# Fitting a nanobody to an RTX toxin calcium-binding protein

Let us begin with an aspartate. It sat on a helix among small alanines, offering its carboxylate to any hydrogen-bond donor within reach. It belonged to our target, an RTX toxin hemolysin-type calcium-binding protein from Hyphomicrobiales.

Here is the target: MKECSTKYQAAKGDGSAKDKKWNDFRAKFCGADAAAADKEDEADVAKTTDKEPEKATTAAPKSVKFPKAIDKKYSSEAPAKGRLHTCVDAYHAAKDAGSLGDLKWIQKGGGYWSLCNSSIKAAG

And here is the starting nanobody: QVQLVETGGGLVQAGGSLRLSCATSGFTSSYGTRGWYRQAPGKERELVASIFSSGITDYADSVKGRFTISRDNAKNTISLEMNSLKPDDTAVYYCNIRDVFNADNDNWGQGTQVTVSS

Every structure and every shift in binding that follows came from computation, with nothing measured. Numbering runs sequentially along each chain, without an antibody scheme.

That aspartate was D96, and the binder's CDR2 serines, S53 and S54, hydrogen-bonded to it through backbone and side chain. Nearby, the binder's F52 and I56 leaned on the same helix. Y31 in CDR1 and V100 and F101 in CDR3 covered the target's alanines. Each round tested substitutions on the incumbent, the best design so far.

## Round 1

We start with S to E at position 53 and R to F at position 98. The serine had bonded to target D96, while the arginine, in CDR3, lay near the similarly charged target K73.

The variant ranked worse and was dropped. It had no reliable pose, but a glutamate beside D96 plausibly brought repulsion.

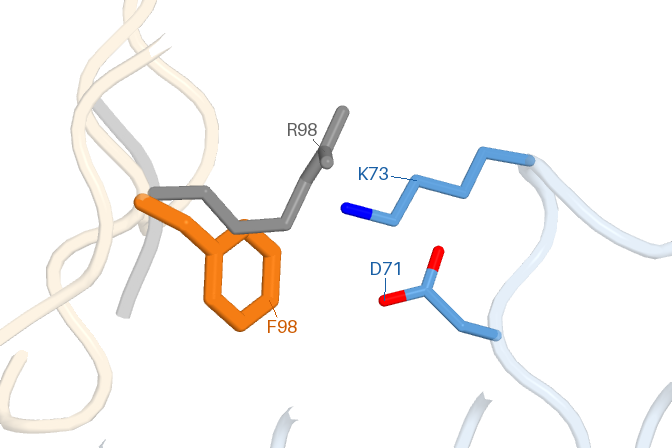
R to F at position 98 is overlaid on the earlier pose, with the old side chain gray, the new one orange, and target D71 and K73 blue. Each close-up shows one of several predicted models, with close polar atoms joined by dashes; only those that persist from model to model count as bonds in the text.

## Round 2

Next came S to R at position 53, again facing target D96, and F to E at position 101, whose ring rested against target K65, F66, P67 and A90.

Predicted affinity decreased sharply, so the starting design stayed. No dependable complex emerged. Putting a carboxylate on that largely nonpolar surface was a likely cost, though the arginine may have contributed.

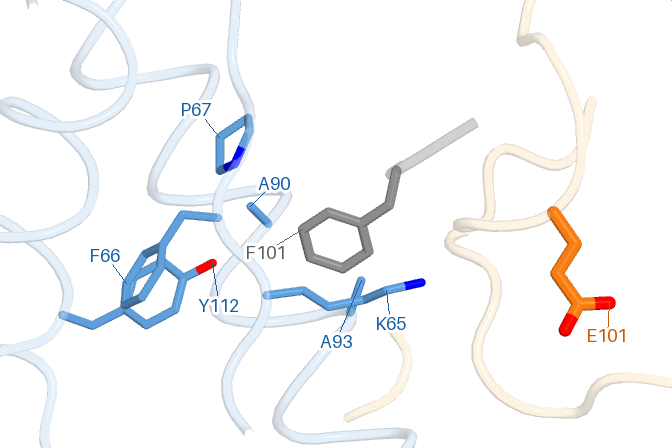
F to E at position 101 is superimposed on the earlier pose, by target K65, F66, P67 and A90.

## Round 3

This round combined T to L at position 33, a CDR1 site without a lasting contact, and S to W at position 53, the partner of target D96.

The pair was predicted to be advantageous and became the incumbent. L33 now touched target D89, W53 kept the backbone hydrogen bond to D96, and the binder's R98 no longer sat close to target K73. Apparently the hydroxyl at 53 was dispensable, and the added packing may have helped.

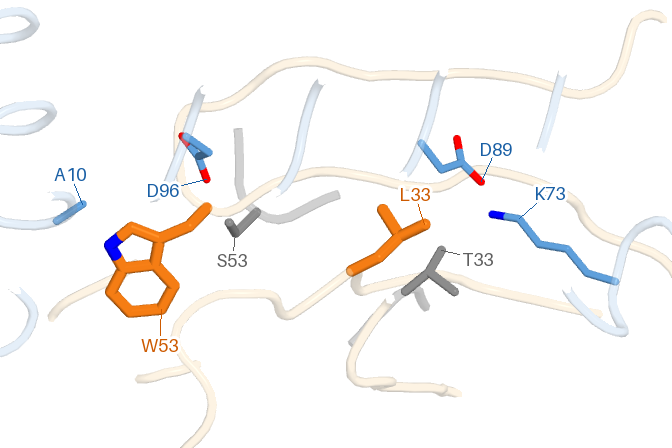
S to W at position 53 and T to L at position 33 appear with target K73, D89 and D96.

## Round 4

Now consider L to Y at position 33 with F to R at position 101. The leucine had met target D89, and the phenylalanine the target's K65 to P67 loop and A90.

This ranked far worse, leaving the incumbent in place. Without a trustworthy pose, we can only suppose that arginine was a poor stand-in for a nonpolar ring, especially beside the positive K65.

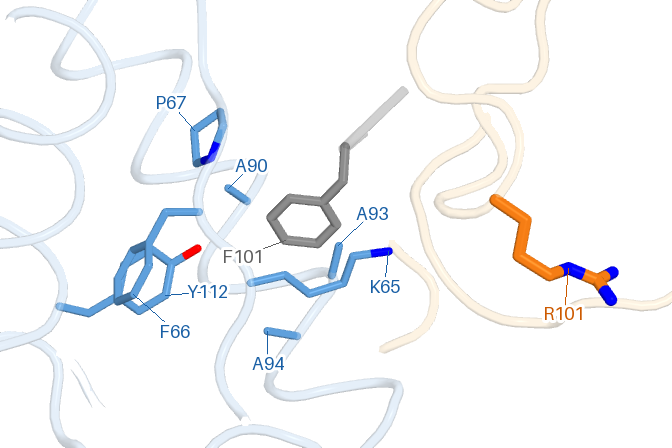
F to R at position 101 is laid over the earlier pose, near target K65, F66, P67 and A90.

## Round 5

Here the substitutions were Y to T at position 31 and I to N at position 56. The tyrosine lay across target K65, A93, A94 and A97 and hydrogen-bonded to S99; the isoleucine touched target H92.

They were predicted to be severely damaging and were discarded. The binder could not be placed with confidence. Both replacements were polar and offered less hydrophobic surface, which probably cost packing against the helix.

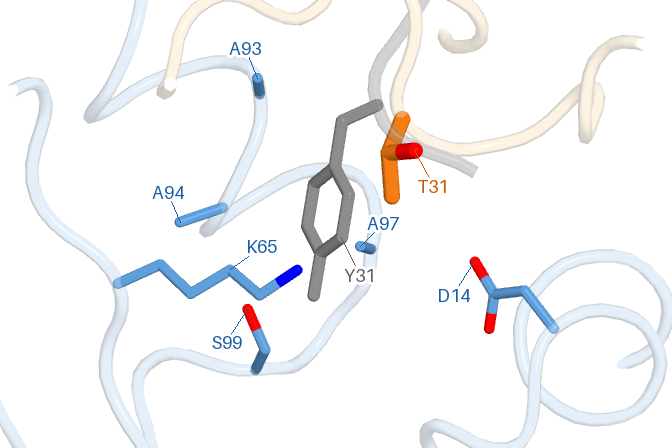
Y to T at position 31 is shown among target K65, A93, A94, A97 and S99.

## Round 6

S to N at position 54 arrived with V to M at position 100. S54 had bonded to target D96, and V100 had sat on target A90 and A93.

Predicted affinity fell steeply, and the incumbent stood. The pose was uncertain; perhaps one or both larger side chains crowded the close approach to the helix.

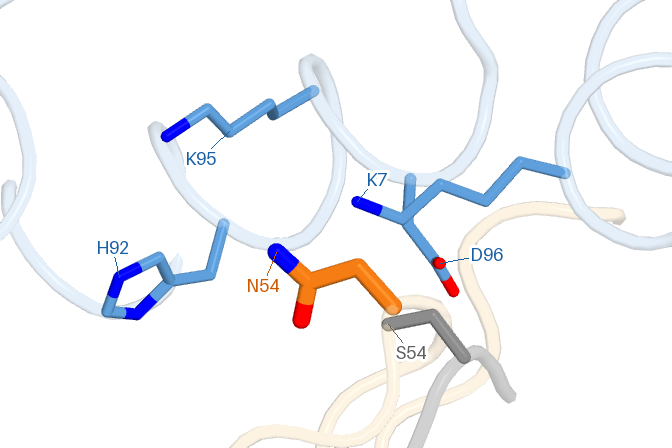
S to N at position 54 is mapped onto the earlier pose, beside target H92, K95 and D96.

## Round 7

Take next L to F at position 33, where leucine touched target D89, and S to T at position 54, where serine held target D96.

The pair was predicted to be tolerated, ranking about level, and was not kept. The binder shifted: F33 met target K73, and T54 had no persistent contact. The binder's Y31 left target K65 and A94 but gained hydrogen bonds to D96 and the backbone of A97. Gains and losses may simply have cancelled.

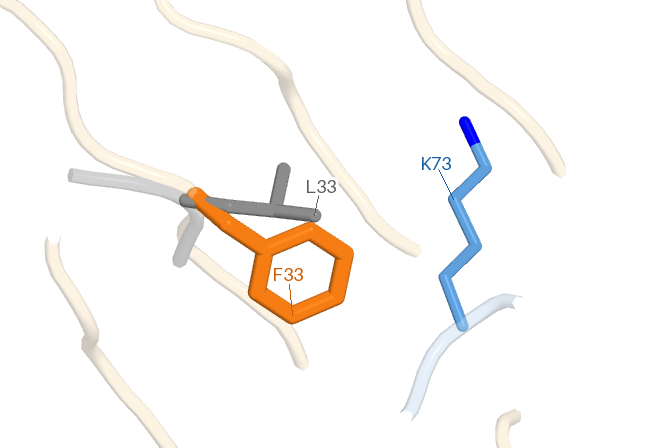
L to F at position 33 is seen near target K73, with the old binder placed on the new pose.

## Round 8

Then came L to Q at position 33 and W to M at position 53. L33 still rested on target D89, and W53 reached target D96 through its backbone.

Predicted affinity increased, and both substitutions were carried forward. Q33 hydrogen-bonded to target K73, a natural partner for an amide oxygen. M53 retained the backbone bond and also packed against D96, as did the binder's F52. Either the polar contact or the more flexible methionine could explain the gain, which came although the binder's R98 was again near K73.

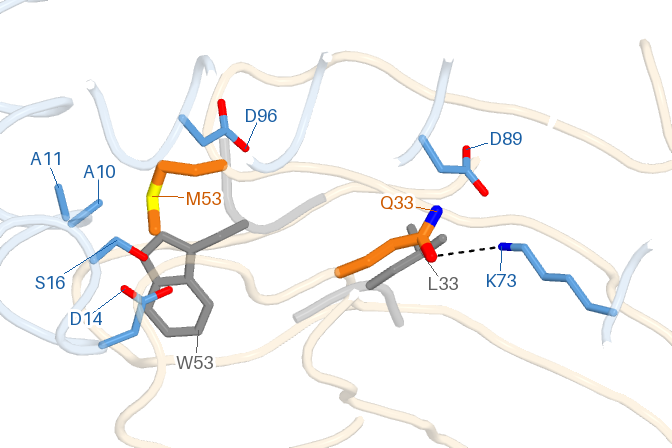
W to M at position 53 and L to Q at position 33 are drawn with target K73, D89 and D96.

## Round 9

This variant carried Y to N at position 31 and F to V at position 101. Between them, the old rings covered target K65, F66, A90, A93, A94 and A97, and the tyrosine bonded to S99.

It ranked far worse and was set aside. No convincing pose was found, but the shorter side chains presumably could not span that surface.

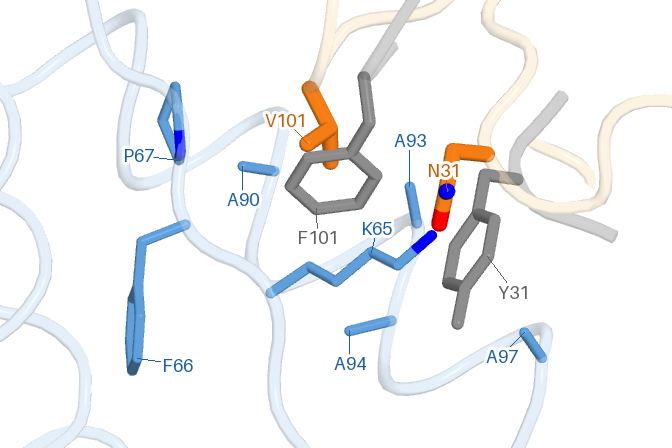
F to V at position 101 and Y to N at position 31 face target K65, F66, A90, A93, A94 and A97.

## Round 10

The same rings, over the target's alanines and K65, changed again: Y to W at position 31 and F to M at position 101.

A large decrease in predicted affinity left the incumbent unchanged. The binding geometry was unresolved. Since both replacements were sizeable and hydrophobic, shape probably mattered as well at one or both sites.

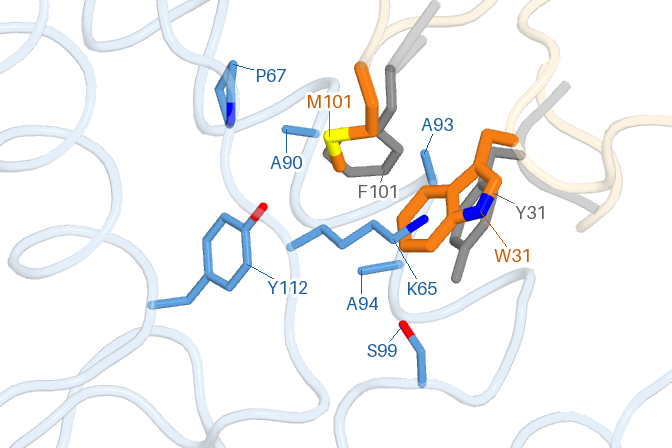
F to M at position 101 and Y to W at position 31 appear beside target K65, P67, A90, A93 and S99.

## Round 11

On that same target patch, Y to N at position 31 was now paired with F to M at position 101.

This too ranked far worse and was rejected, again with no secure pose. Neither ring was replaced alone, so we cannot divide the loss between them.

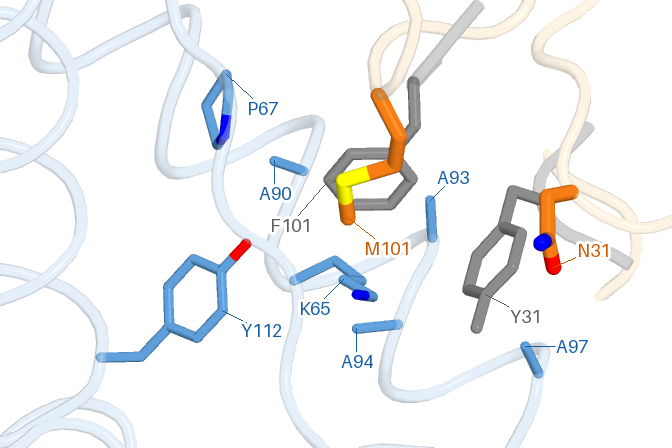
F to M at position 101 and Y to N at position 31 are shown against target K65, A90, A93, A94 and A97.

## Round 12

We turn to S to G at position 54 and D to E at position 106. The serine bonded to target D96 through backbone and hydroxyl; the aspartate, in CDR3, had no regular partner on the target.

The variant ranked better and took over as incumbent. G54 kept the backbone bond, E106 remained unengaged, and the binder's F52 stopped touching D96. These contacts did not explain the gain. Glycine may have eased the turn around D96, but its effect was not isolated.

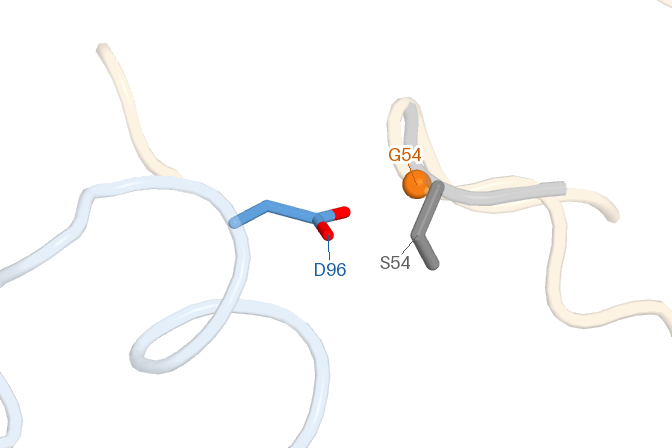
S to G at position 54 is pictured with target D96.

## Round 13

M to W at position 53 was joined by A to P at position 103. The methionine lay against target D96 and bonded to it by backbone, while the CDR3 alanine made no stable contact.

The combination was predicted to be highly damaging and was not adopted. Yet W53 kept both interactions with D96 and reached target Y8, P103 grazed target K72, and the binder's E106 formed a salt bridge with that lysine. Tryptophan had been acceptable in round 3, so proline may have strained CDR3, though losing methionine could also have mattered.

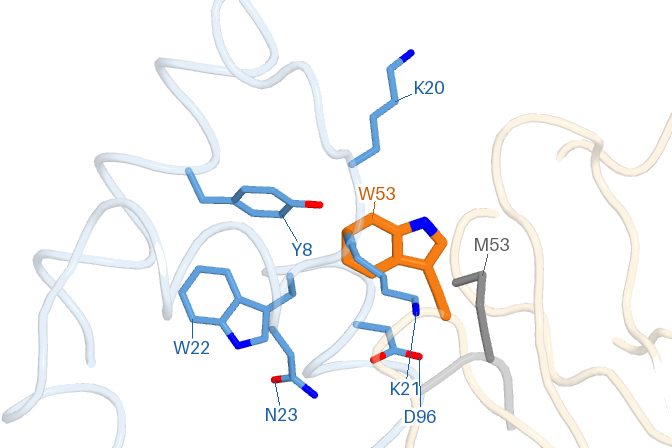
M to W at position 53 is displayed with target Y8, W22 and D96.

## Round 14

Next were I to V at position 56, which by now touched target E42 and H92, and F to L at position 101, which met target K65, F66 and A90.

Predicted affinity decreased, and the incumbent held. In a shifted pose, V56 reached only H92, and L101 exchanged A90 for P67. The binder's R98 lost a salt bridge to target D89, and its V100 lost target A93. Even modest trimming of hydrophobic side chains seemed to loosen the fit along the helix.

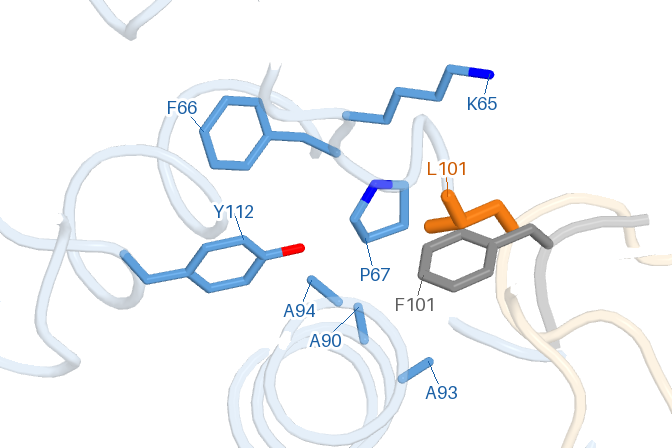
F to L at position 101 sits among target K65, F66, P67 and A90.

## Round 15

This round brought R to L at position 98 and F to T at position 101. The arginine, though near target K73, formed salt bridges with target D71 and D89; the ring covered target K65, F66 and A90.

The design ranked far worse and went no further. It gave no credible pose, and had probably sacrificed both charge pairing and nonpolar packing.

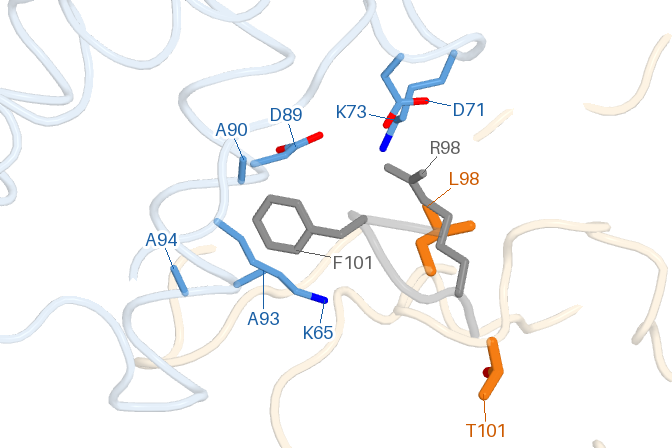
F to T at position 101 and R to L at position 98 are overlaid on the earlier pose, with target K65, D71, K73, D89 and A90.

## Round 16

In CDR1, S to R at position 30 accompanied G to P at position 32. The serine touched target A97, and the glycine had no consistent contact.

Predicted affinity decreased greatly, so neither was retained. R30 only brushed target A97 and S99. CDR2 contacts changed too: the binder's M53 stopped packing against target D96, although its F52 and G55 gained contacts there. Proline may have distorted the backbone beside Y31, but the contacts alone did not account for so large a loss.

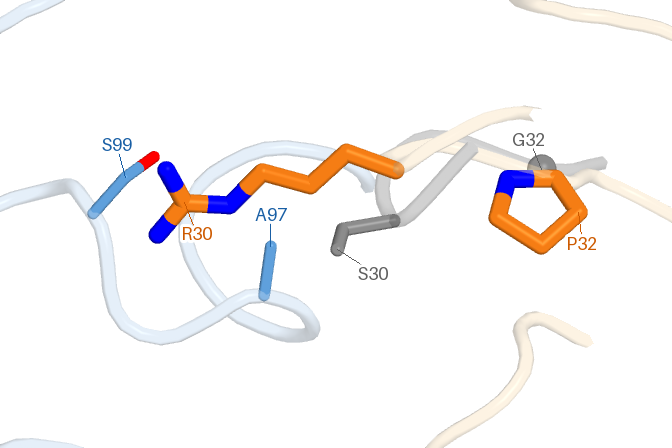
S to R at position 30 and G to P at position 32 appear near target A97 and S99.

## What the predictions favored

The best design came from round 12 and ranked far better than the start. It carried Q33, M53, G54 and E106.

Its sequence was: QVQLVETGGGLVQAGGSLRLSCATSGFTSSYGQRGWYRQAPGKERELVASIFMGGITDYADSVKGRFTISRDNAKNTISLEMNSLKPDDTAVYYCNIRDVFNADNENWGQGTQVTVSS

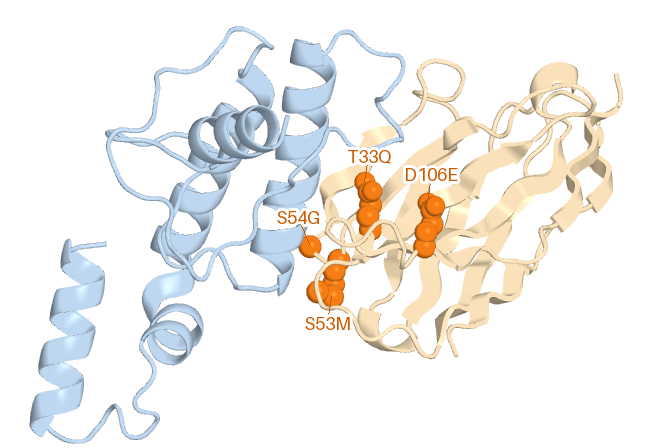
The whole final complex shows the target in pale blue and the binder in pale orange, with side chains that differ from the start as orange spheres.

So what did this target want? In the confidently modelled final interface, the binder's Y31 and F101 covered the alanine-rich helix and adjoining loop, supported by hydrophobic F52, I56 and V100. The predictions favored keeping these side chains, along with a positive R98 for target D71 and D89. Glutamine at 33 belonged to an improving pair, although its bond to target K73 did not persist.

At target D96, they favored backbone hydrogen bonds from binder positions 53 and 54, with methionine and glycine there in the best design and neither serine hydroxyl required.

They disfavored variants that replaced Y31 or F101, put a charge at 53, trimmed I56, lengthened V100, or introduced proline at 32 or 103. Because substitutions always came in pairs, each caution remained an inference. The best supported concerned F101: every variant that gave up that ring ranked worse.